# Side-chain changes in a minibinder against a Diabrotica C-type lectin domain protein

A tryptophan on a hydrophobic helix stood out at the binding site of this target, a C-type lectin domain-containing protein from Diabrotica. The starting design, an 84-residue minibinder with four helices, lay against that helix and a second one bearing both nonpolar and charged side chains. All structures and binding changes described here were predicted computationally, and none was measured.

Target sequence: MLCQLNNMTNKISVILFFFVLIWKENAVEGNVSNFPTITLVQNTKPSIPNLITFGNSVYYIGHTFQGCWLEAMLHCKSLNMDLVSIETREENDFLYHKMKEYFGNGPEYWFWTSGTKLQNRWVWMGKGRPVNYYNWYPRQPDNAGNKENCIEVRYNWQAGIRWNDRNEHDSGLHALCEAEILKPVAEIVNIGCNSTNSIPIL

Starting binder sequence: SNEELKKATKETVEVVAGMSDEEQEKVLRAMAREAAKRTLDEVLYKLSKFYVAAKEEFRGDPKMMKDFMSILMNFLRILMEEMQ

Predicted complex (target, then binder):
Amino acid sequence: MLCQLNNMTNKISVILFFFVLIWKENAVEGNVSNFPTITLVQNTKPSIPNLITFGNSVYYIGHTFQGCWLEAMLHCKSLNMDLVSIETREENDFLYHKMKEYFGNGPEYWFWTSGTKLQNRWVWMGKGRPVNYYNWYPRQPDNAGNKENCIEVRYNWQAGIRWNDRNEHDSGLHALCEAEILKPVAEIVNIGCNSTNSIPIL
Amino acid sequence: SNEELKKATKETVEVVAGMSDEEQEKVLRAMAREAAKRTLDEVLYKLSKFYVAAKEEFRGDPKMMKDFMSILMNFLRILMEEMQ
């Protein structure tokens, strides 16, 4: 009894310490809701190479990164971006066009997306929305071994960008990141007349 | 203090990785319930900072890094269940 209590207490204490490291570190302020807008403007444009823009989104081709799905997601998140969500044919075709400009007729490249299987349904984790547009390779998704829970896309210079389900623990895939471009609030508040001559970059 | 944080992180990962699947799920679900009080975006942002730091700290220890990522993967999947 005491041995079991000690063992359980040790496990609980270690887990609580780990939890505190994650959640209690730097509670500078609780206004995190304003943070993504300012951080996106400040961090995504000047310091991240290979940025491309389509509509209200910025994309980053993370071809120097390789890892498993979670590593790719956290890699994008460390840049204040998300793994890509490809929600329309137009978005898919745009990404193919830009990857072809970047890679040319090179070898096939494989990229993680935010697509993941949640309760047997495909969801874009980066947007929090269900997957409604699909661009699978033929006979995909096949859920090989009943262990393929994430969506990868493959750039092929002839075939375009097509999708495959993939085991999330498979390593060695690249990261394709996306962020939304949000207008700074300062543009709305400037001078109070009708001028927009200065727009602060936050 | 960085050496103390590094030691504590390593010990935490080793304890959790040594748990049975049932014990680990129970502990990670308790943590996920607390984390679910926040948005997924807030949780992922915090995890990304921790991941970047852990990647640097564990660069010479691929087993430690693998165990760390496996624990985070299990935590994230449980968190998504709790946020339903």

The tryptophan was target W23, and the second helix included target W69 through S78. Each variant was made from the baseline, meaning the best design up to that point, and compared with it.

## S48->H

Binder S48, on helix 3, sat against target L74, K77 and S78. Histidine there was strongly disfavored by the calculation. No reliable pose emerged, possibly because the ring was too bulky for so close an approach between helices.

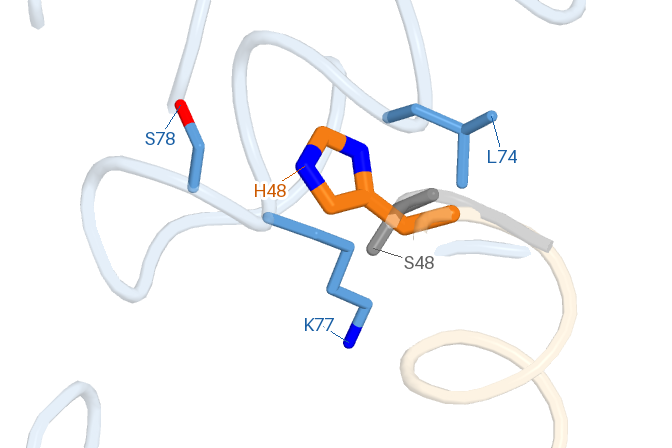
S48->H beside target L74, K77 and S78, with the old side chain gray, the new one orange and target residues blue. Only one of the repeated predictions is pictured each time, with dashes for its possible hydrogen bonds; the text follows the consensus of the predictions, so the two can differ.

## S48->A

The same serine, facing target L74, K77 and S78, became alanine. This variant far outperformed the start in silico and became the baseline. A48 kept target L74 and K77, while binder E4 and A8 gained target L21 and F18, respectively. Removing a partly buried hydroxyl may have eased packing in this pose.

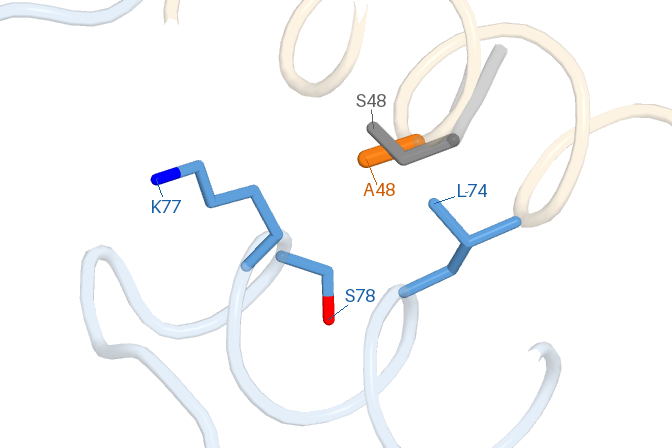
S48->A beside target L74, K77 and S78.

## F50->V

Binder F50, on helix 3, rested on target F18. Valine was expected to hurt badly and was not kept. V50 still touched target F18, but binder F68 lost that residue and binder L47 lost target L74. In this baseline, the large ring may have supported the surrounding packing.

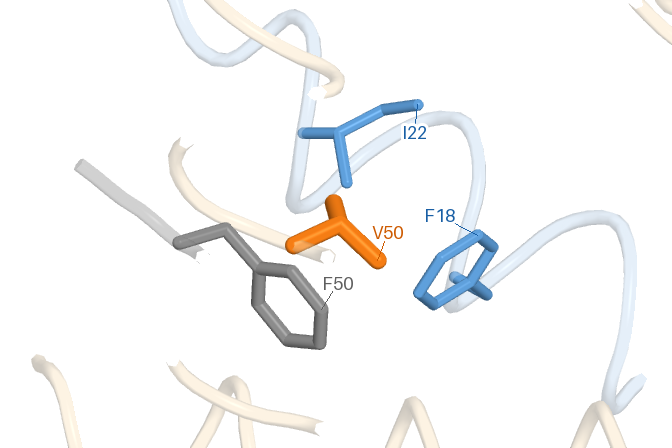
F50->V with target F18 and I22.

## Y45->K

Binder Y45, on helix 3, lay against target F35 and P36. The lysine variant underperformed in silico. K45 met target K77 instead, so the change probably traded useful ring packing for an encounter between positive charges.

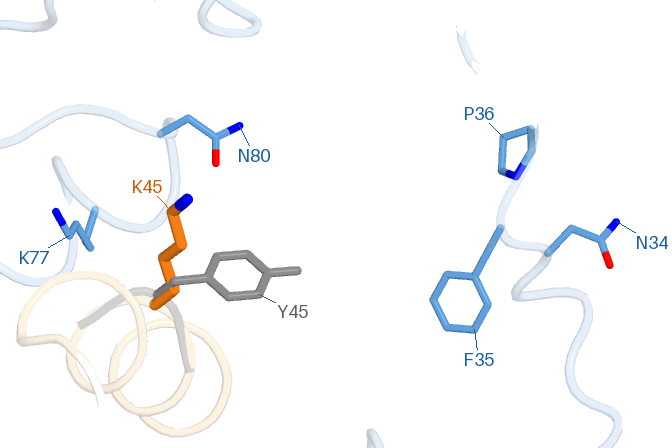
Y45->K with target N34, F35, P36, K77 and N80.

## M73->Q

Binder M73, on helix 4, nestled among target W69, L70, E168 and H169. Glutamine was heavily disfavored by the calculation, and the binder could not be placed with confidence. A polar amide was presumably a poor substitute for methionine in such enclosed surroundings.

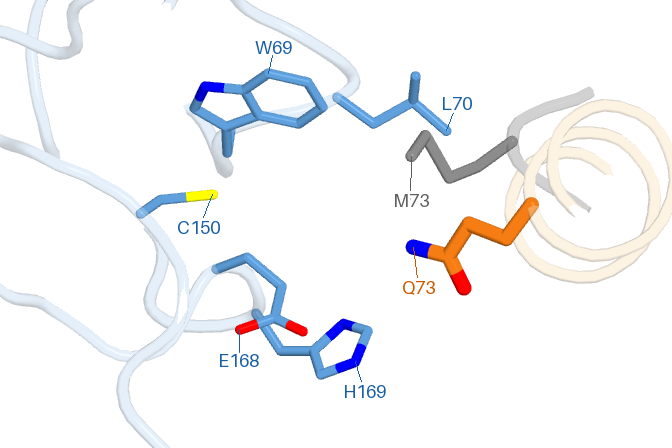
M73->Q with target W69, L70, C150, E168 and H169.

## L44->G

Binder L44, on helix 3, leaned on target K77. Glycine was expected to hurt severely, and no dependable pose resulted. The change removed a nonpolar side chain and may also have loosened the helix, since glycine makes a backbone more flexible.

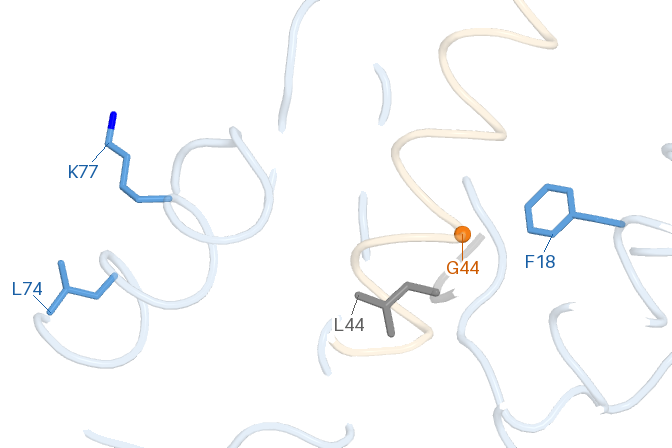
L44->G with target F18, L74 and K77.

## Y51->H

Binder Y51, on helix 3, contacted target E71 and L74. Histidine underperformed by a wide margin in silico. H51 retained only target L74 and the binder shifted, suggesting that the shorter ring could not span both residues.

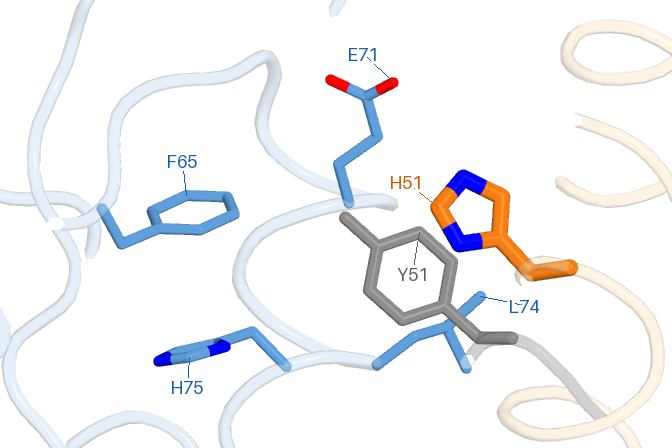
Y51->H with target F65, E71, L74 and H75.

## A8->W

Binder A8, on helix 1, fitted against target F17 and F18. Tryptophan was strongly disfavored by the calculation. W8 lay on target L21 instead, and the binder moved, losing contacts along helix 3. There was probably too little room for an indole beside the two phenylalanines.

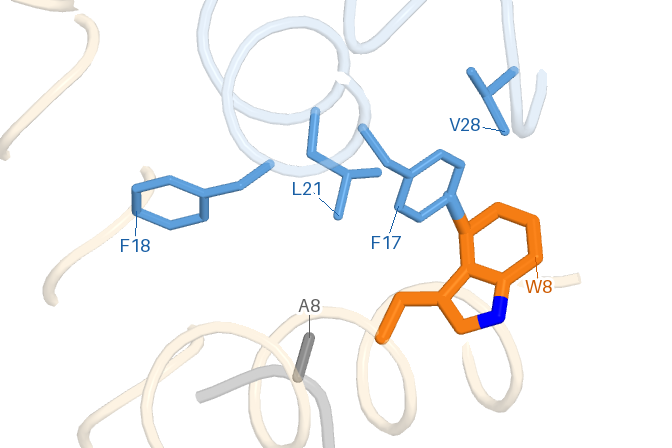
A8->W with target F17, F18, L21 and V28.

## L40->F

Binder L40, early in helix 3, touched M125 in a target loop. Phenylalanine was expected to hurt greatly. The rigid ring may have crowded that loop, but there was no trustworthy pose in which to check this.

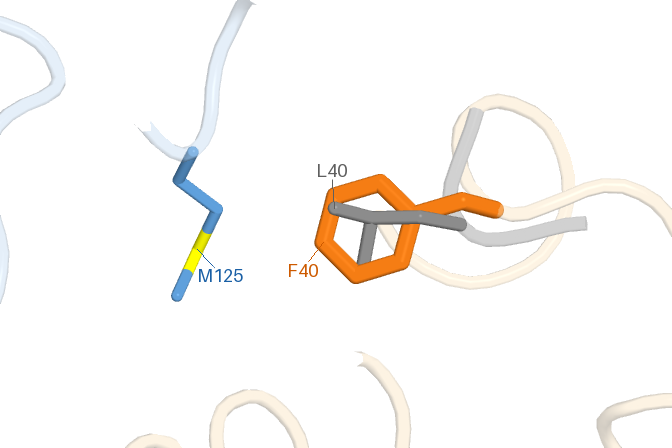
L40->F beside target M125.

## Y45->F

Binder Y45, next to target F35 and P36, was stripped of its hydroxyl. The variant sharply underperformed in silico. In an altered pose, F45 lay on target L74 and K77. Both replacements had left target F35 and P36, hinting that the whole tyrosine mattered, although the contacts revealed no specific role for its hydroxyl.

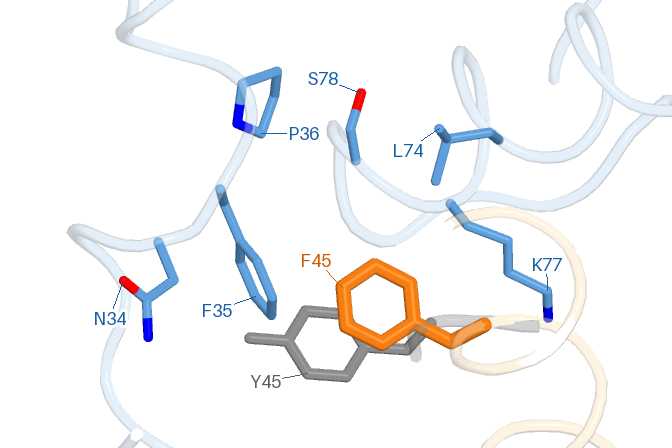
Y45->F with target N34, F35, P36, L74, K77 and S78.

## E81->Y

Binder E81, near the end of helix 4, only grazed target Q119. Tyrosine was heavily disfavored by the calculation. Y81 reached target L118 and the binder repositioned, gaining polar contacts with target E71 while losing some helix 1 packing. These mixed effects did not explain so large a drop.

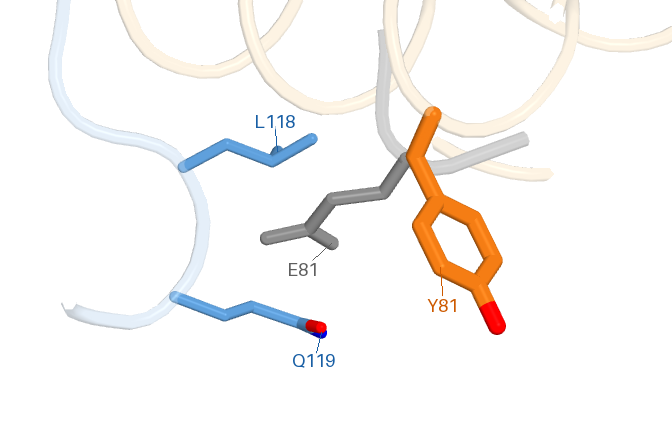
E81->Y beside target L118 and Q119.

## L76->F

Binder L76, on helix 4, contacted target W69 and M125. Phenylalanine was favored by the calculation, making S48->A + L76->F the baseline. F76 settled against target W69 and L70, and the pose adjusted, with hydrogen bonds forming from binder Y51 to target E71 and from binder Q84 to target Q119. The broader ring probably covered this nonpolar patch more fully.

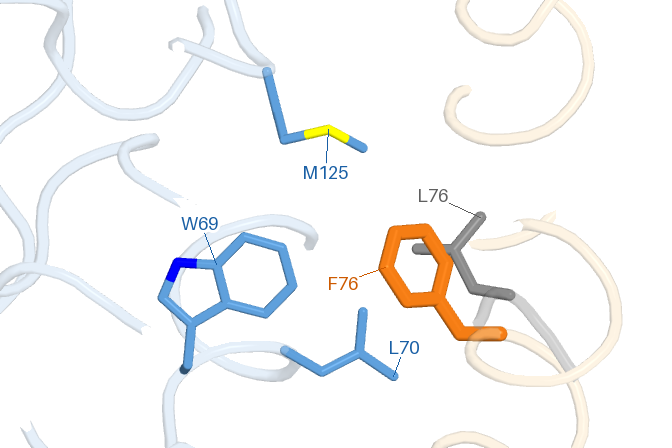
L76->F with target W69, L70 and M125.

## F50->V on S48->A + L76->F

Binder F50 still rested on target F18 when valine was tried again. The variant outperformed the baseline in silico, and the change was carried forward. V50 touched both F18 and I22 of the target, while binder M73 drew back from target L70 and H169. The pose adopted with F76 apparently suited a smaller side chain, reversing the earlier result.

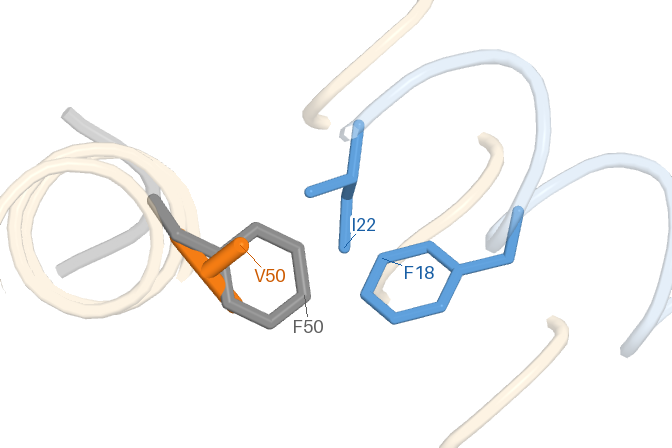
F50->V beside target F18 and I22.

## M73->Q on S48->A + F50->V + L76->F

Binder M73 by then only brushed target C68, L70 and H169. Glutamine was expected neither to help nor to hurt, and methionine stayed. Q73 lay against target H169. The once costly change was probably tolerated because this position no longer supplied much packing.

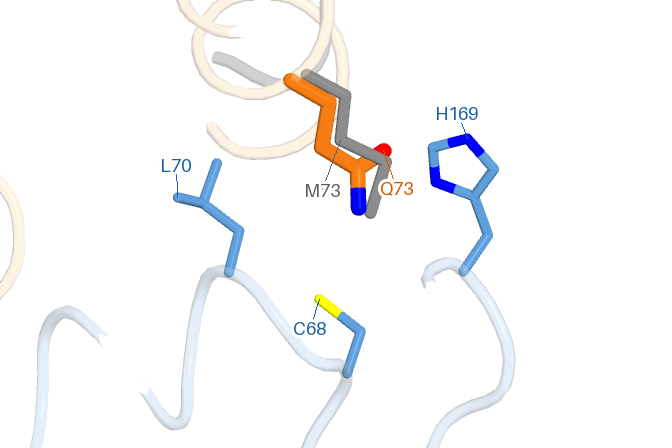
M73->Q with target C68, L70 and H169.

## Y51->N

Binder Y51 lay across target E71 and L74 and hydrogen-bonded to the glutamate. Asparagine was disfavored by the calculation. N51 kept only target L74, and binder K49 lost its salt bridge to target E29, although binder K55 gained one to target E71. As with histidine, shorter reach was the likely cost.

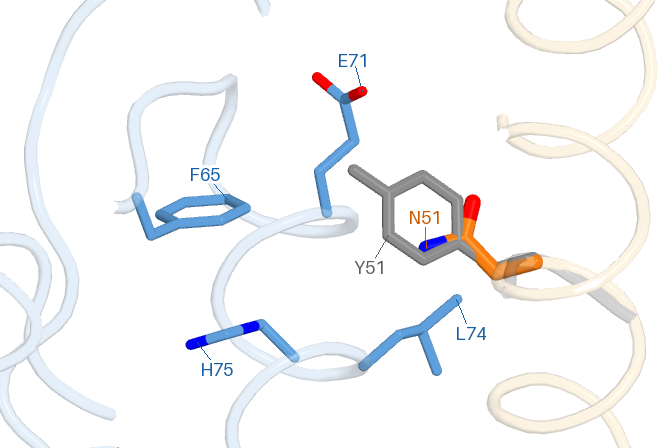
Y51->N with target F65, E71, L74 and H75.

## M73->T

Binder M73, in marginal contact with target C68, L70 and H169, became threonine. The variant performed about level with the baseline in silico and was not adopted. T73 merely skimmed target L70 and H169, consistent with a position that had become peripheral.

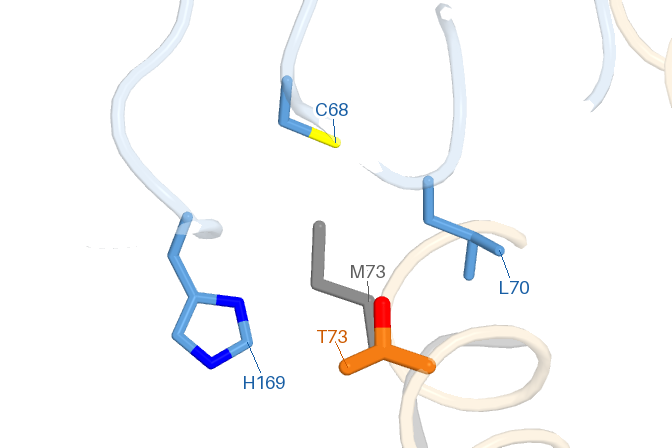
M73->T with target C68, L70 and H169.

## A48->S

Binder A48, against target L74, K77 and S78, was returned to serine. The calculation showed no clear preference, so alanine remained. S48 touched the same target residues. Alanine's earlier advantage seemed to depend on the rest of the design, for reasons the local contacts did not reveal.

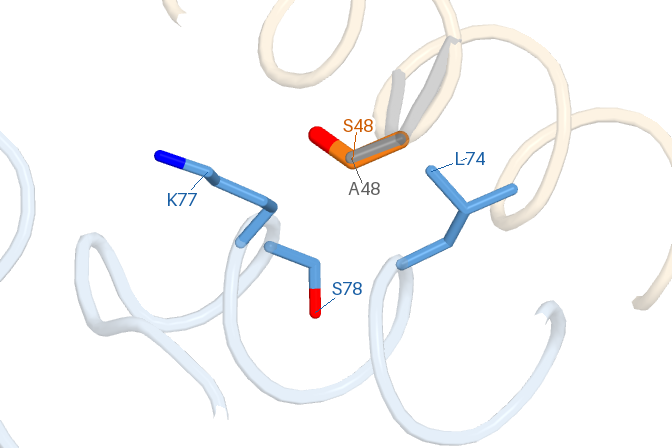
A48->S beside target L74, K77 and S78.

## S48->A + F50->V + L76->F

The best design overall combined these three changes. It far outperformed the start in silico, and its interface was predicted with confidence.

Final binder sequence: SNEELKKATKETVEVVAGMSDEEQEKVLRAMAREAAKRTLDEVLYKLAKVYVAAKEEFRGDPKMMKDFMSILMNFFRILMEEMQ

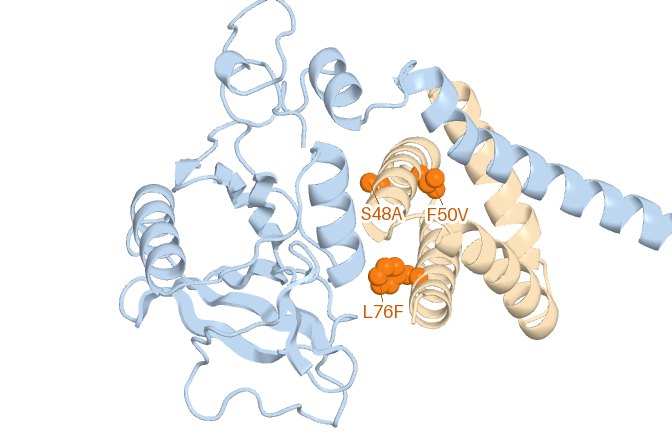
The whole final complex, with the target pale blue, the binder pale orange and the side chains of S48->A + F50->V + L76->F as orange spheres.

## What the predictions favored

The predictions favored closely fitted nonpolar side chains along both target helices. On the first, binder A8, T12, M31 and V50 gathered around target F18, while binder A35, R38, V43 and K46 surrounded target W23. On the second, binder L44, L47 and A48 covered target M73, L74, K77 and S78, and an aromatic ring at binder position 76 was preferred against target W69 and L70. Tyrosine was preferred at binder position 51, where it reached target E71, and at 45, where it was tested only before L76->F. Modelled salt bridges joined binder D41 to target K77, binder K46 to target E25, and binder K49 to target E25 and E29, though none of these binder residues was varied.

The calculation argued against large rings at binder positions 8, 40, 48 and 81, glycine at 44, and shorter polar side chains at 51. Other preferences depended on context. Valine was favored at 50 only with F76 present, methionine mattered at 73 only while it was well packed, and serine matched alanine at 48 in the final background. Once a change shifted the predicted pose, earlier results were worth testing again.